The target is a Cupin 2 conserved barrel domain protein from the Parcubacteria group.

Target sequence: MKNLLPLVPKQIIKEIEYQSDSIISKVLLQSEKLNLTLFAMAAGQEFSPHTTTREVIVHILEGKGDFMLGDVWHKFGPGDYFYMPEKLLHAIKAKSNFKFLLYLY

Starting antibody Fv, numbered sequentially along each chain: VH: QVQLQQPGTELVNPGASLKMSCKTSGYTITDAPMHWVKQTPGQGLEWIGAINPSKGKTSYSQKFKGKATLTTDTSSSTAYMQLSSLTSEDSAVYYCARELEGSFDYWGQGTSVTVSS VL: QIVLTQSPSSLAVSVGEKVTLSCKSSQSLRSDRGPGDGLAWYQQKSGRSPKLLLHWGIIKYSGVPDRFTGSGSGTDFTLTISSVKAEDLAVYYCQQGLTDTSTFGGGTKLEIK

The two are predicted to dock like this:
Amino acid sequence: MKNLLPLVPKQIIKEIEYQSDSIISKVLLQSEKLNLTLFAMAAGQEFSPHTTTREVIVHILEGKGDFMLGDVWHKFGPGDYFYMPEKLLHAIKAKSNFKFLLYLY
Amino acid sequence: QVQLQQPGTELVNPGASLKMSCKTSGYTITDAPMHWVKQTPGQGLEWIGAINPSKGKTSYSQKFKGKATLTTDTSSSTAYMQLSSLTSEDSAVYYCARELEGSFDYWGQGTSVTVSS
Amino acid sequence: QIVLTQSPSSLAVSVGEKVTLSCKSSQSLRSDRGPGDGLAWYQQKSGRSPKLLLHWGIIKYSGVPDRFTGSGSGTDFTLTISSVKAEDLAVYYCQQGLTDTSTFGGGTKLEIK
Repeated sequence: MKNLLPLVPKQIIKEIEYQSDSIISKVLLQSEKLNLTLFAMAAGQEFSPHTTTREVIVHILEGKGDFMLGDVWHKFGPGDYFYMPEKLLHAIKAKSNFKFLLYLY
Repeated sequence: QVQLQQPGTELVNPGASLKMSCKTSGYTITDAPMHWVKQTPGQGLEWIGAINPSKGKTSYSQKFKGKATLTTDTSSSTAYMQLSSLTSEDSAVYYCARELEGSFDYWGQGTSVTVSS
Repeated sequence: QIVLTQSPSSLAVSVGEKVTLSCKSSQSLRSDRGPGDGLAWYQQKSGRSPKLLLHWGIIKYSGVPDRFTGSGSGTDFTLTISSVKAEDLAVYYCQQGLTDTSTFGGGTKLEIK
């Protein structure tokens, strides 16, 4: 784990902080097999509808957010997770300050 | 912590070739593509090309096809760029940079190349 | 080839002022590779290598100060510094990585009066 020290436990929520009117990203792992990226979205921030070329697992860590998956909106909160296949159209709305973790593989 | 280490300066004769290094540490070199960027004094950044070290696949700016050759040595965690047929127009600082999904999150300190008679 | 045009080419401001830097692309940078447009912004201080500020158009790379924000989409992008500090003296570049080739804008030189 080149971006992570082995045998050093961390609280993932504390690895990233919100900034007003901003979306912040922090890459925890960059590898050929897996990218692990942490996001902090200020309340009211959005990702416009888009797709990705990789499979994604999203794990909600803090706050409340709405995800459009295909053409259906779902509400998510802490502890929720879900899978997005390649090329699934999705969008994100932060309903509060909102942190989530992306596993791209 | 991720670092890209480059030699500081190179002085070379016109017509020669130069193979410069970019030694990586803090990550596995095959985990991300490596890019090379030219910067002449008083001018901006100019993209040269990239290598995906997992398959050795390269891409080049049209301007640098035939001028630059990108390789990697995974056993030594080092990326290389060879510049051929050097002229004074090749005098510049050359950076290596690690790709993060189309952007460059870590950069070497740059190699200053001077081509003189 | 995708051409990135930055404006202004240079400007000088006082500490505490707000600045807005422009990057225009010759074609849309909308990407299907990630959460935004395939555009990044870099800060380069004299004698130093560039540092990543923003990627995917408007997403701030972790560790970048609050005063830096991005906006825009498609072909028109803006980097804003809400209250300039003396340490912000640098050249700012935009870069596109939409495909397997890349290009940089010509840069904007920010000077502090």

All structures and binding effects here are computed estimates that experiments would have to confirm.

Light G34A/I59L, placed in the starting design, shifts predicted binding very unfavorably. Light G34 in CDR-L1 grazes target H50, T51 and T52, while light I59 in CDR-L2 rests against target I23, F39 and F47. The variant has no reliable modelled arrangement. Lost glycine flexibility or altered side-chain branching could be responsible.

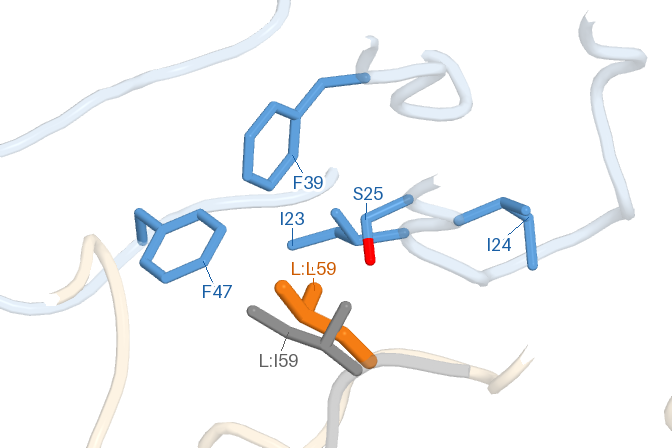
Light I59L is shown with the old side chain gray, the new one orange, and target I23, I24, S25, F39 and F47 blue. In every panel, a dashed line is a polar contact in that particular model; a bond that most other predictions lack is treated as absent in the text.

Owing to light R33Y, the modelled complex weakens. The CDR-L1 arginine only brushes target T51 and T53, whereas tyrosine lies against T53. That added packing does not explain the decline, and the starting sequence remains the working design.

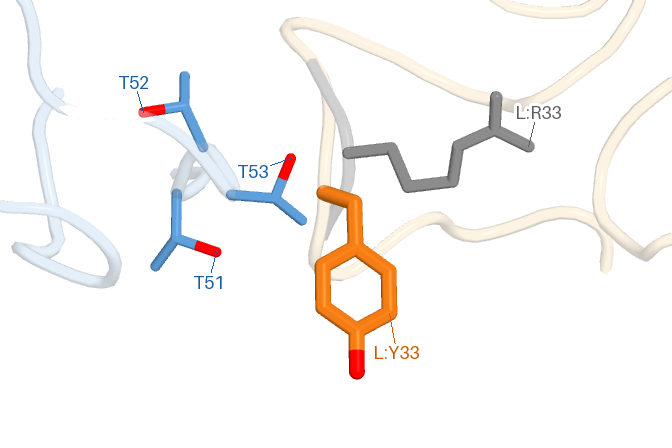
Light R33Y is shown with target T51, T52 and T53.

With heavy Y27K/light K60R, binding is expected to decrease sharply. Heavy Y27 in CDR-H1 has no lasting contact. Light K60 in CDR-L2, however, hydrogen-bonds to target Q19, packs against Q19 and I24, and pairs its backbone with I23 and S25. The variant cannot be placed with confidence. Arginine keeps the charge, but its broader tip may fit poorly, although the heavy substitution could also contribute.

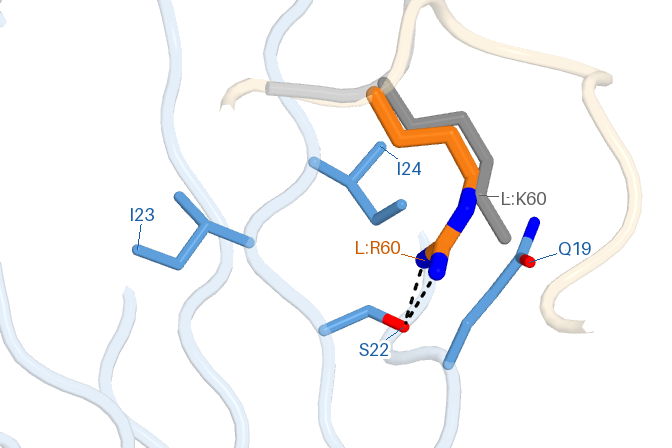
Light K60R is shown with target Q19, S22, I23 and I24.

Light D32E/I58E shifts predicted binding unfavorably. In CDR-L1, light E32 keeps the aspartate's backbone hydrogen bond with target T53. In CDR-L2, light 58 goes from no stable contact to skimming target E46. Bringing these acids together may cost something, but neither substitution is isolated.

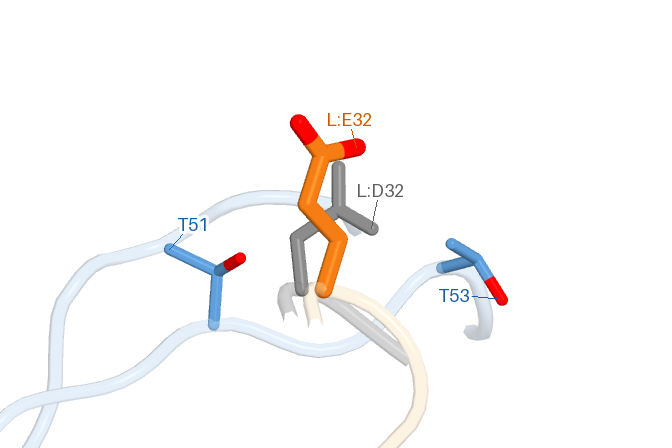
Light D32E is shown with target T51 and T53.

Light K60D weakens the modelled complex greatly and leaves no dependable binding geometry. This single substitution shows that the position matters. Aspartate reverses the charge and is probably too short to reproduce lysine's packing along target I24 or its hydrogen bond to Q19.

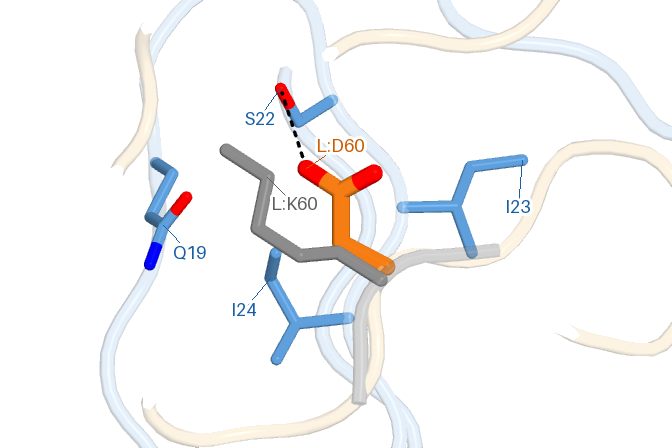
Light K60D is shown with target Q19, S22, I23 and I24.

For heavy T28E/light K60Y, binding is expected to fall far below that of the working design, with no convincing placement on the target. Heavy T28 in CDR-H1 has no persistent contact to lose, so suspicion falls on light 60. Taken together, the arginine, aspartate and tyrosine candidates suggest that the site beside target Q19 and I24 suits lysine's slender, flexible chain and terminal amine.

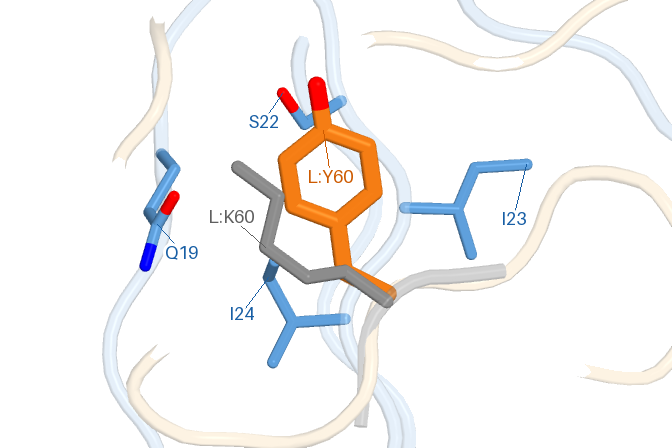
Light K60Y is shown with target Q19, S22, I23 and I24.

Heavy A32L/light D32E moves predicted binding in an unfavorable direction. Leucine in CDR-H1 packs against target Q30, which alanine only grazes. Light 32 exchanges its backbone pairing with target T53 for a backbone hydrogen bond to T51, and heavy S54 loses its hydrogen bond to target E32. Both candidates with light E32 fare worse, though each carries another substitution.

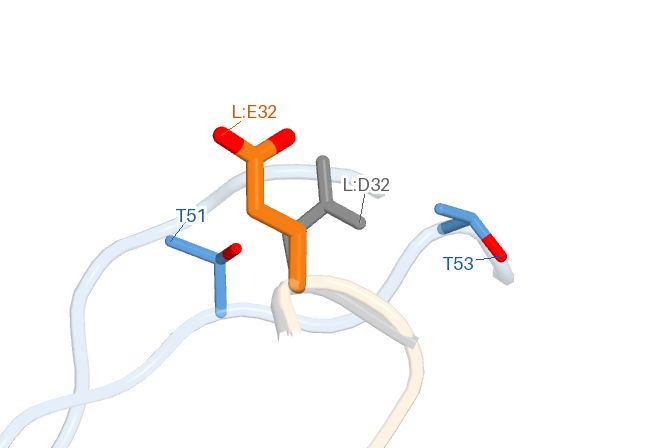
Light D32E is shown with target T51 and T53.

Owing to light I59T, the modelled complex strengthens. Isoleucine contacts target I23, F39 and F47, while threonine settles along the strand formed by I23, I24 and S25. It keeps isoleucine's strand-friendly beta branching in a smaller, more polar form, which may let CDR-L2 sit better.

Elsewhere, heavy D31 gains backbone pairing with target E32, and light D32 packs against target T52. Heavy E101 in CDR-H3 trades a hydrogen bond to target N35 for a salt bridge with R54, while light P35 stops packing against target H50. This candidate becomes the working design.

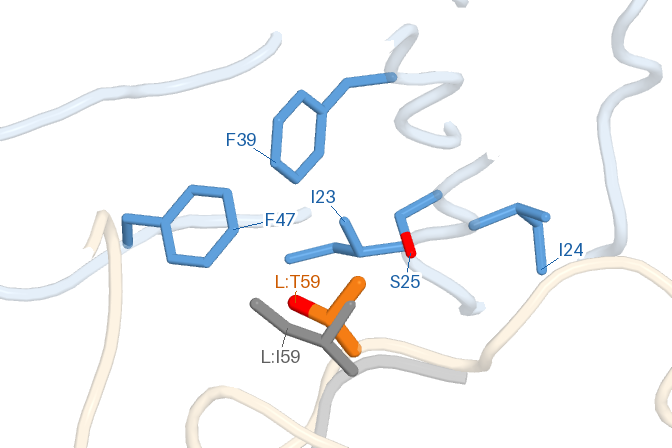
Light I59T is shown with target I23, I24, S25, F39 and F47.

With heavy S54D/light T59I, binding is expected to decrease. Heavy S54 in CDR-H2 hydrogen-bonds to target E32, and aspartate instead puts a negative charge beside that acid, where repulsion is likely. Restoring light I59 brings back its earlier contacts with target I23, F39 and F47. The heavy D31 backbone pairing and light D32 packing just gained disappear, as does a light D32 backbone bond to target T53. Both substitutions may contribute.

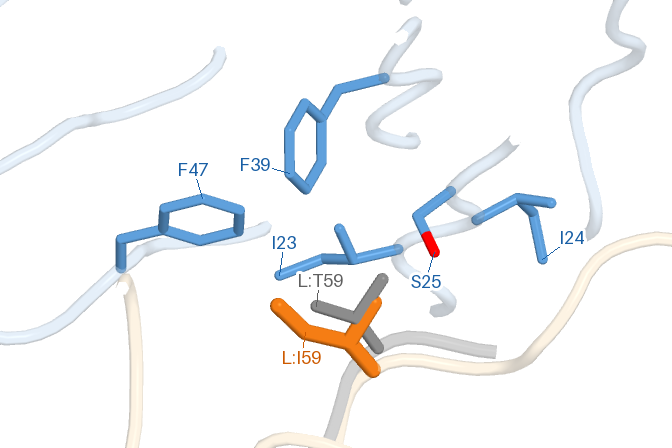
Light T59I is shown with target I23, I24, S25, F39 and F47.

Heavy Y27V/light T59D shifts predicted binding very unfavorably, and no trustworthy complex emerges. Heavy Y27 only skims target K2, whereas light T59 lies against target I23, I24 and S25. Aspartate gives up beta branching and brings a charge into partly hydrophobic surroundings, making it the likelier cause.

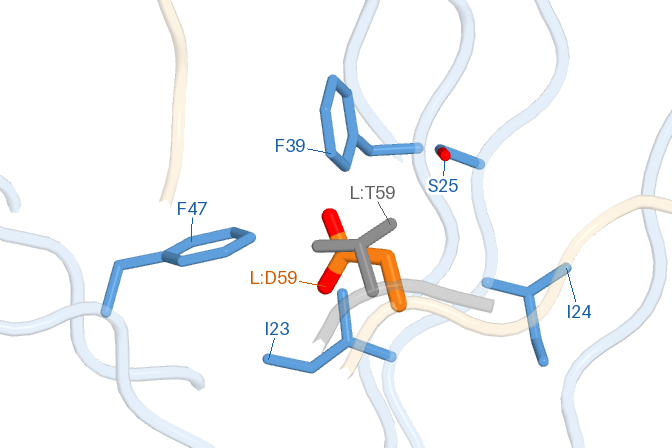
Light T59D is shown with target I23, I24, S25, F39 and F47.

Under heavy Y27D/light I58L, the modelled complex holds about as well as before. Heavy 27 still only grazes target K2, so the new acid forms no salt bridge with it. Leucine, like isoleucine, makes slight contact with target I23. The working design is unchanged.

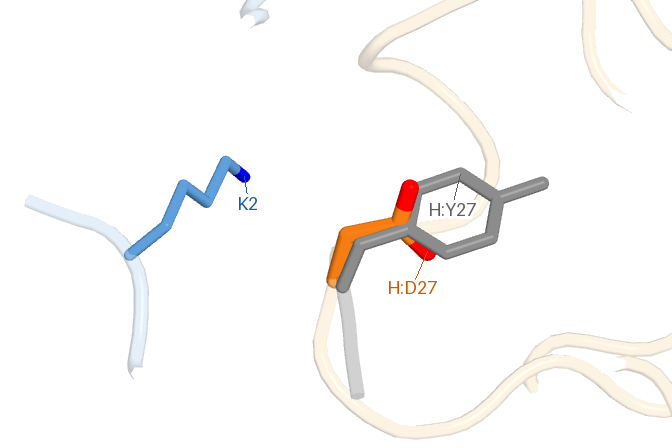
Heavy Y27D is shown with target K2.

With heavy Y27V alone, binding is expected to stay roughly level. Valine loses the faint contact with target K2, and heavy D31 gains a salt bridge to that lysine without evident benefit. The substitution is not kept, but its neutrality points to light T59D as the cause of the large drop when the two are combined.

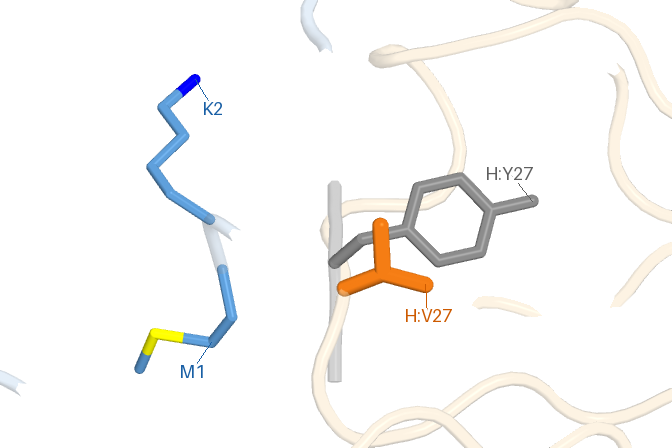
Heavy Y27V is shown with target M1 and K2.

Heavy T28Y/light I58L leaves predicted binding about where it was. Tyrosine packs against target K2, which threonine does not steadily reach, and heavy S54 adds packing against target E32. Light 58 again only brushes target I23. Extra contact near the target's amino terminus seems to offer little here, and neither substitution is carried forward.

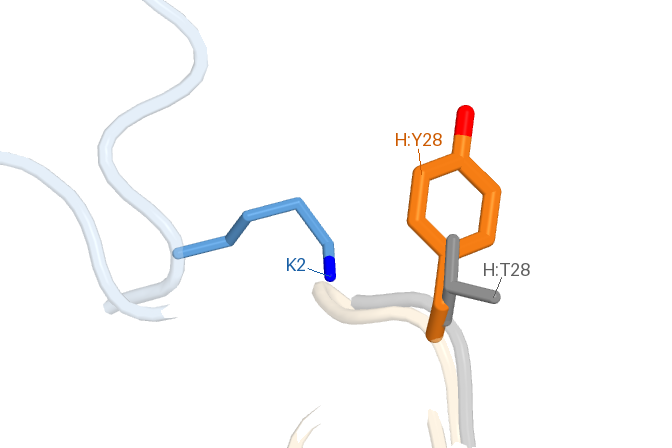
Heavy T28Y is shown with target K2.

Owing to heavy Y27W/D31K, the modelled complex weakens severely and its arrangement becomes uncertain. Heavy Y27 is peripheral, but heavy D31 packs against target S31 and hydrogen-bonds with the backbone of E32. Lysine cannot accept hydrogen bonds as a carboxylate does, and it may repel nearby target K2. The bulky tryptophan could also play a part.

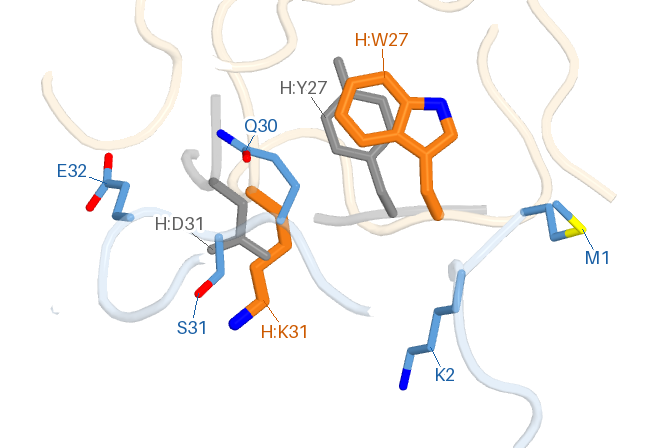
Heavy D31K and Y27W are shown with target M1, K2, Q30, S31 and E32.

With heavy G26R/light D32G, binding is expected to increase. In CDR-H1, glycine grazes target K2, and arginine makes only faint contact with M1, K2 and N3. Light G32 gives up aspartate's hydrogen bond to target T51 and its packing against T52 and T53, but keeps backbone pairing with T53 and adds a backbone bond to T52.

Meanwhile, light R30 gains backbone pairing with target T51, heavy D31 gains a backbone bond to target Q30, and heavy E101 packs against target N35. Glycine may help CDR-L1 follow the target loop, though its effect is not isolated. Both substitutions enter the working design.

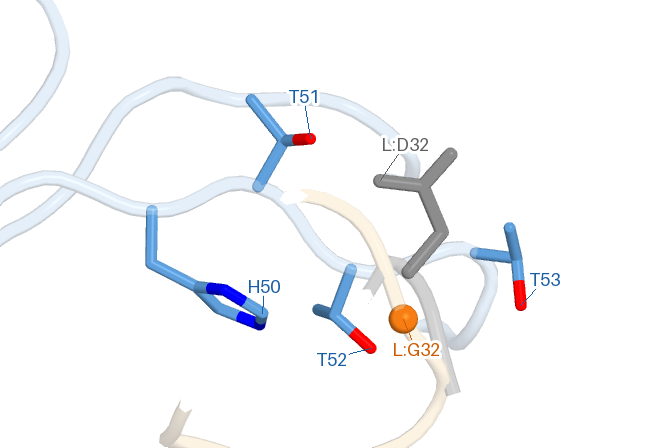
Light D32G is shown with target H50, T51, T52 and T53.

Light R30I/Y61L shifts predicted binding favorably. In CDR-L1, arginine hydrogen-bonds to the backbone of target P49 and uses its own backbone to bond with H50. Isoleucine instead packs against H50 while preserving backbone pairing with T51, so a compact hydrophobic group may suit that ring. In CDR-L2, light 61 goes from brushing target S25 to brushing I24 and S25.

Heavy L100 gains packing against target Q30 and light P35 against target L104, while light G32 loses its bond to target T52. The pair shares the credit and joins the working design.

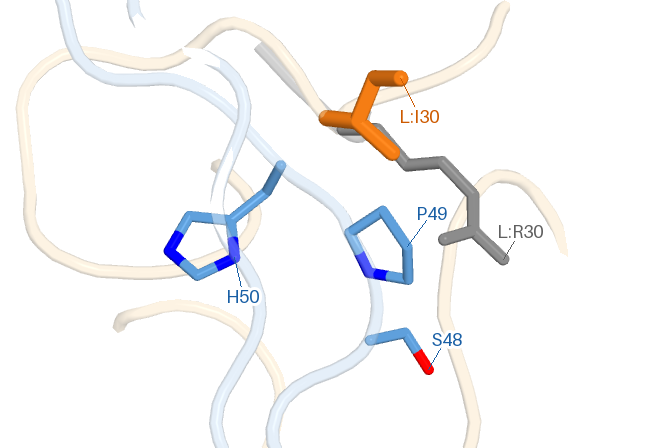
Light R30I is shown with target S48, P49 and H50.

When heavy R26G/light G32D restores the original residues, the modelled complex weakens. Heavy 26 loses its slight contact with target K2, and light D32 again packs against target T52 and T53. Light G34 and P35 gain backbone bonds to target H50, and heavy D31 bonds to the backbone of target E32. However, light I30 loses its H50 packing and T51 backbone pairing, and light R33 loses its backbone bond to target T52. How the whole loop sits seems to matter more than the contacts of light 32 itself.

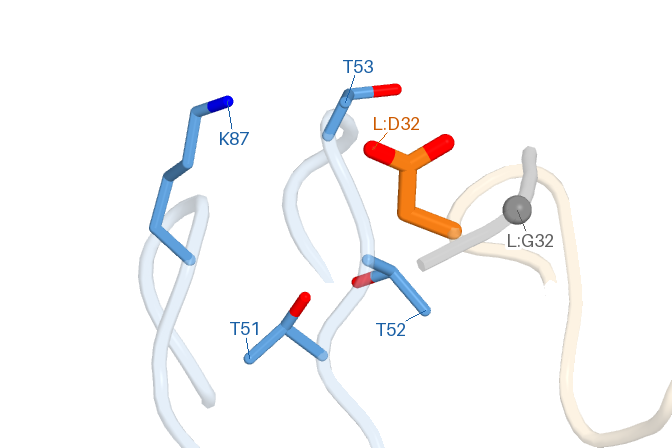
Light G32D is shown with target T51, T52, T53 and K87.

For light I30Q/D37T, binding is expected to decrease steeply, with no credible bound geometry. Glutamine replaces the hydrophobic side chain resting against target H50, and threonine replaces a CDR-L1 aspartate that only grazes it. Since light 30 also accommodates arginine, polarity alone is an incomplete explanation, and light D37 may help shape the loop.

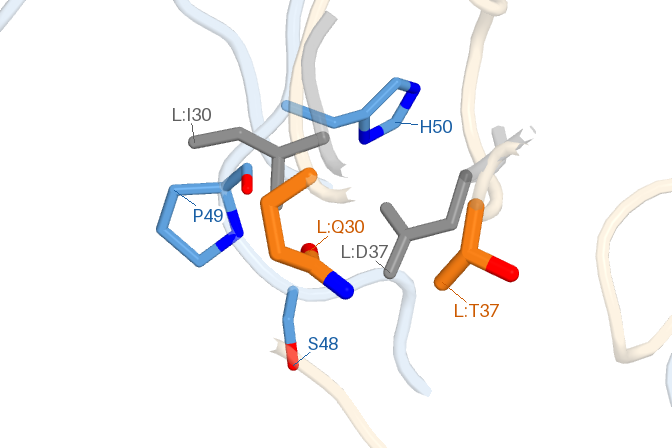
Light I30Q/D37T is shown on the working design's pose, with target S48, P49 and H50.

The best design overall carries heavy G26R and light R30I/D32G/I59T/Y61L. It has a confidently modelled interface and is predicted to bind far better than the starting design.

Final sequence: VH: QVQLQQPGTELVNPGASLKMSCKTSRYTITDAPMHWVKQTPGQGLEWIGAINPSKGKTSYSQKFKGKATLTTDTSSSTAYMQLSSLTSEDSAVYYCARELEGSFDYWGQGTSVTVSS VL: QIVLTQSPSSLAVSVGEKVTLSCKSSQSLISGRGPGDGLAWYQQKSGRSPKLLLHWGITKLSGVPDRFTGSGSGTDFTLTISSVKAEDLAVYYCQQGLTDTSTFGGGTKLEIK

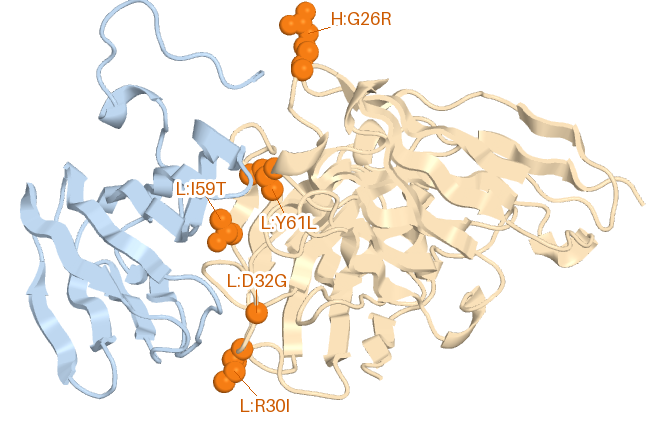
The final complex is shown with the target pale blue, the binder pale orange, and side chains that differ from the start as orange spheres.

The predictions favor a CDR-L2 that pairs with the target strand from I23 to S25 through the backbones of light K60 and S62. They favor lysine at light 60, reaching target Q19 and I24, and small, uncharged, beta-branched threonine at light 59, against target I23, S25 and F39.

Along the target loop from H50 to T53, they favor backbone hydrogen bonds from CDR-L1, with hydrophobic isoleucine at light 30 and flexible glycine at light 32, each gained alongside another substitution. Light P35 and W56 provide nonpolar packing around target F39, although neither is varied.

On the heavy chain, the favored design keeps acidic D31 beside target S31 and E32, and small, neutral S54 hydrogen-bonded to target E32. Heavy L100 and E101, also unvaried, supply packing against target V27 and Q30 and a salt bridge with target R54.

The predictions argue against replacing light K60, putting aspartate at light 59, or putting tyrosine at light 33. Less certainly, they disfavor leucine at light 59, glutamate at light 32, an acid facing target E32, and charge reversal at heavy 31. Extra contacts with target K2 bring no clear predicted gain.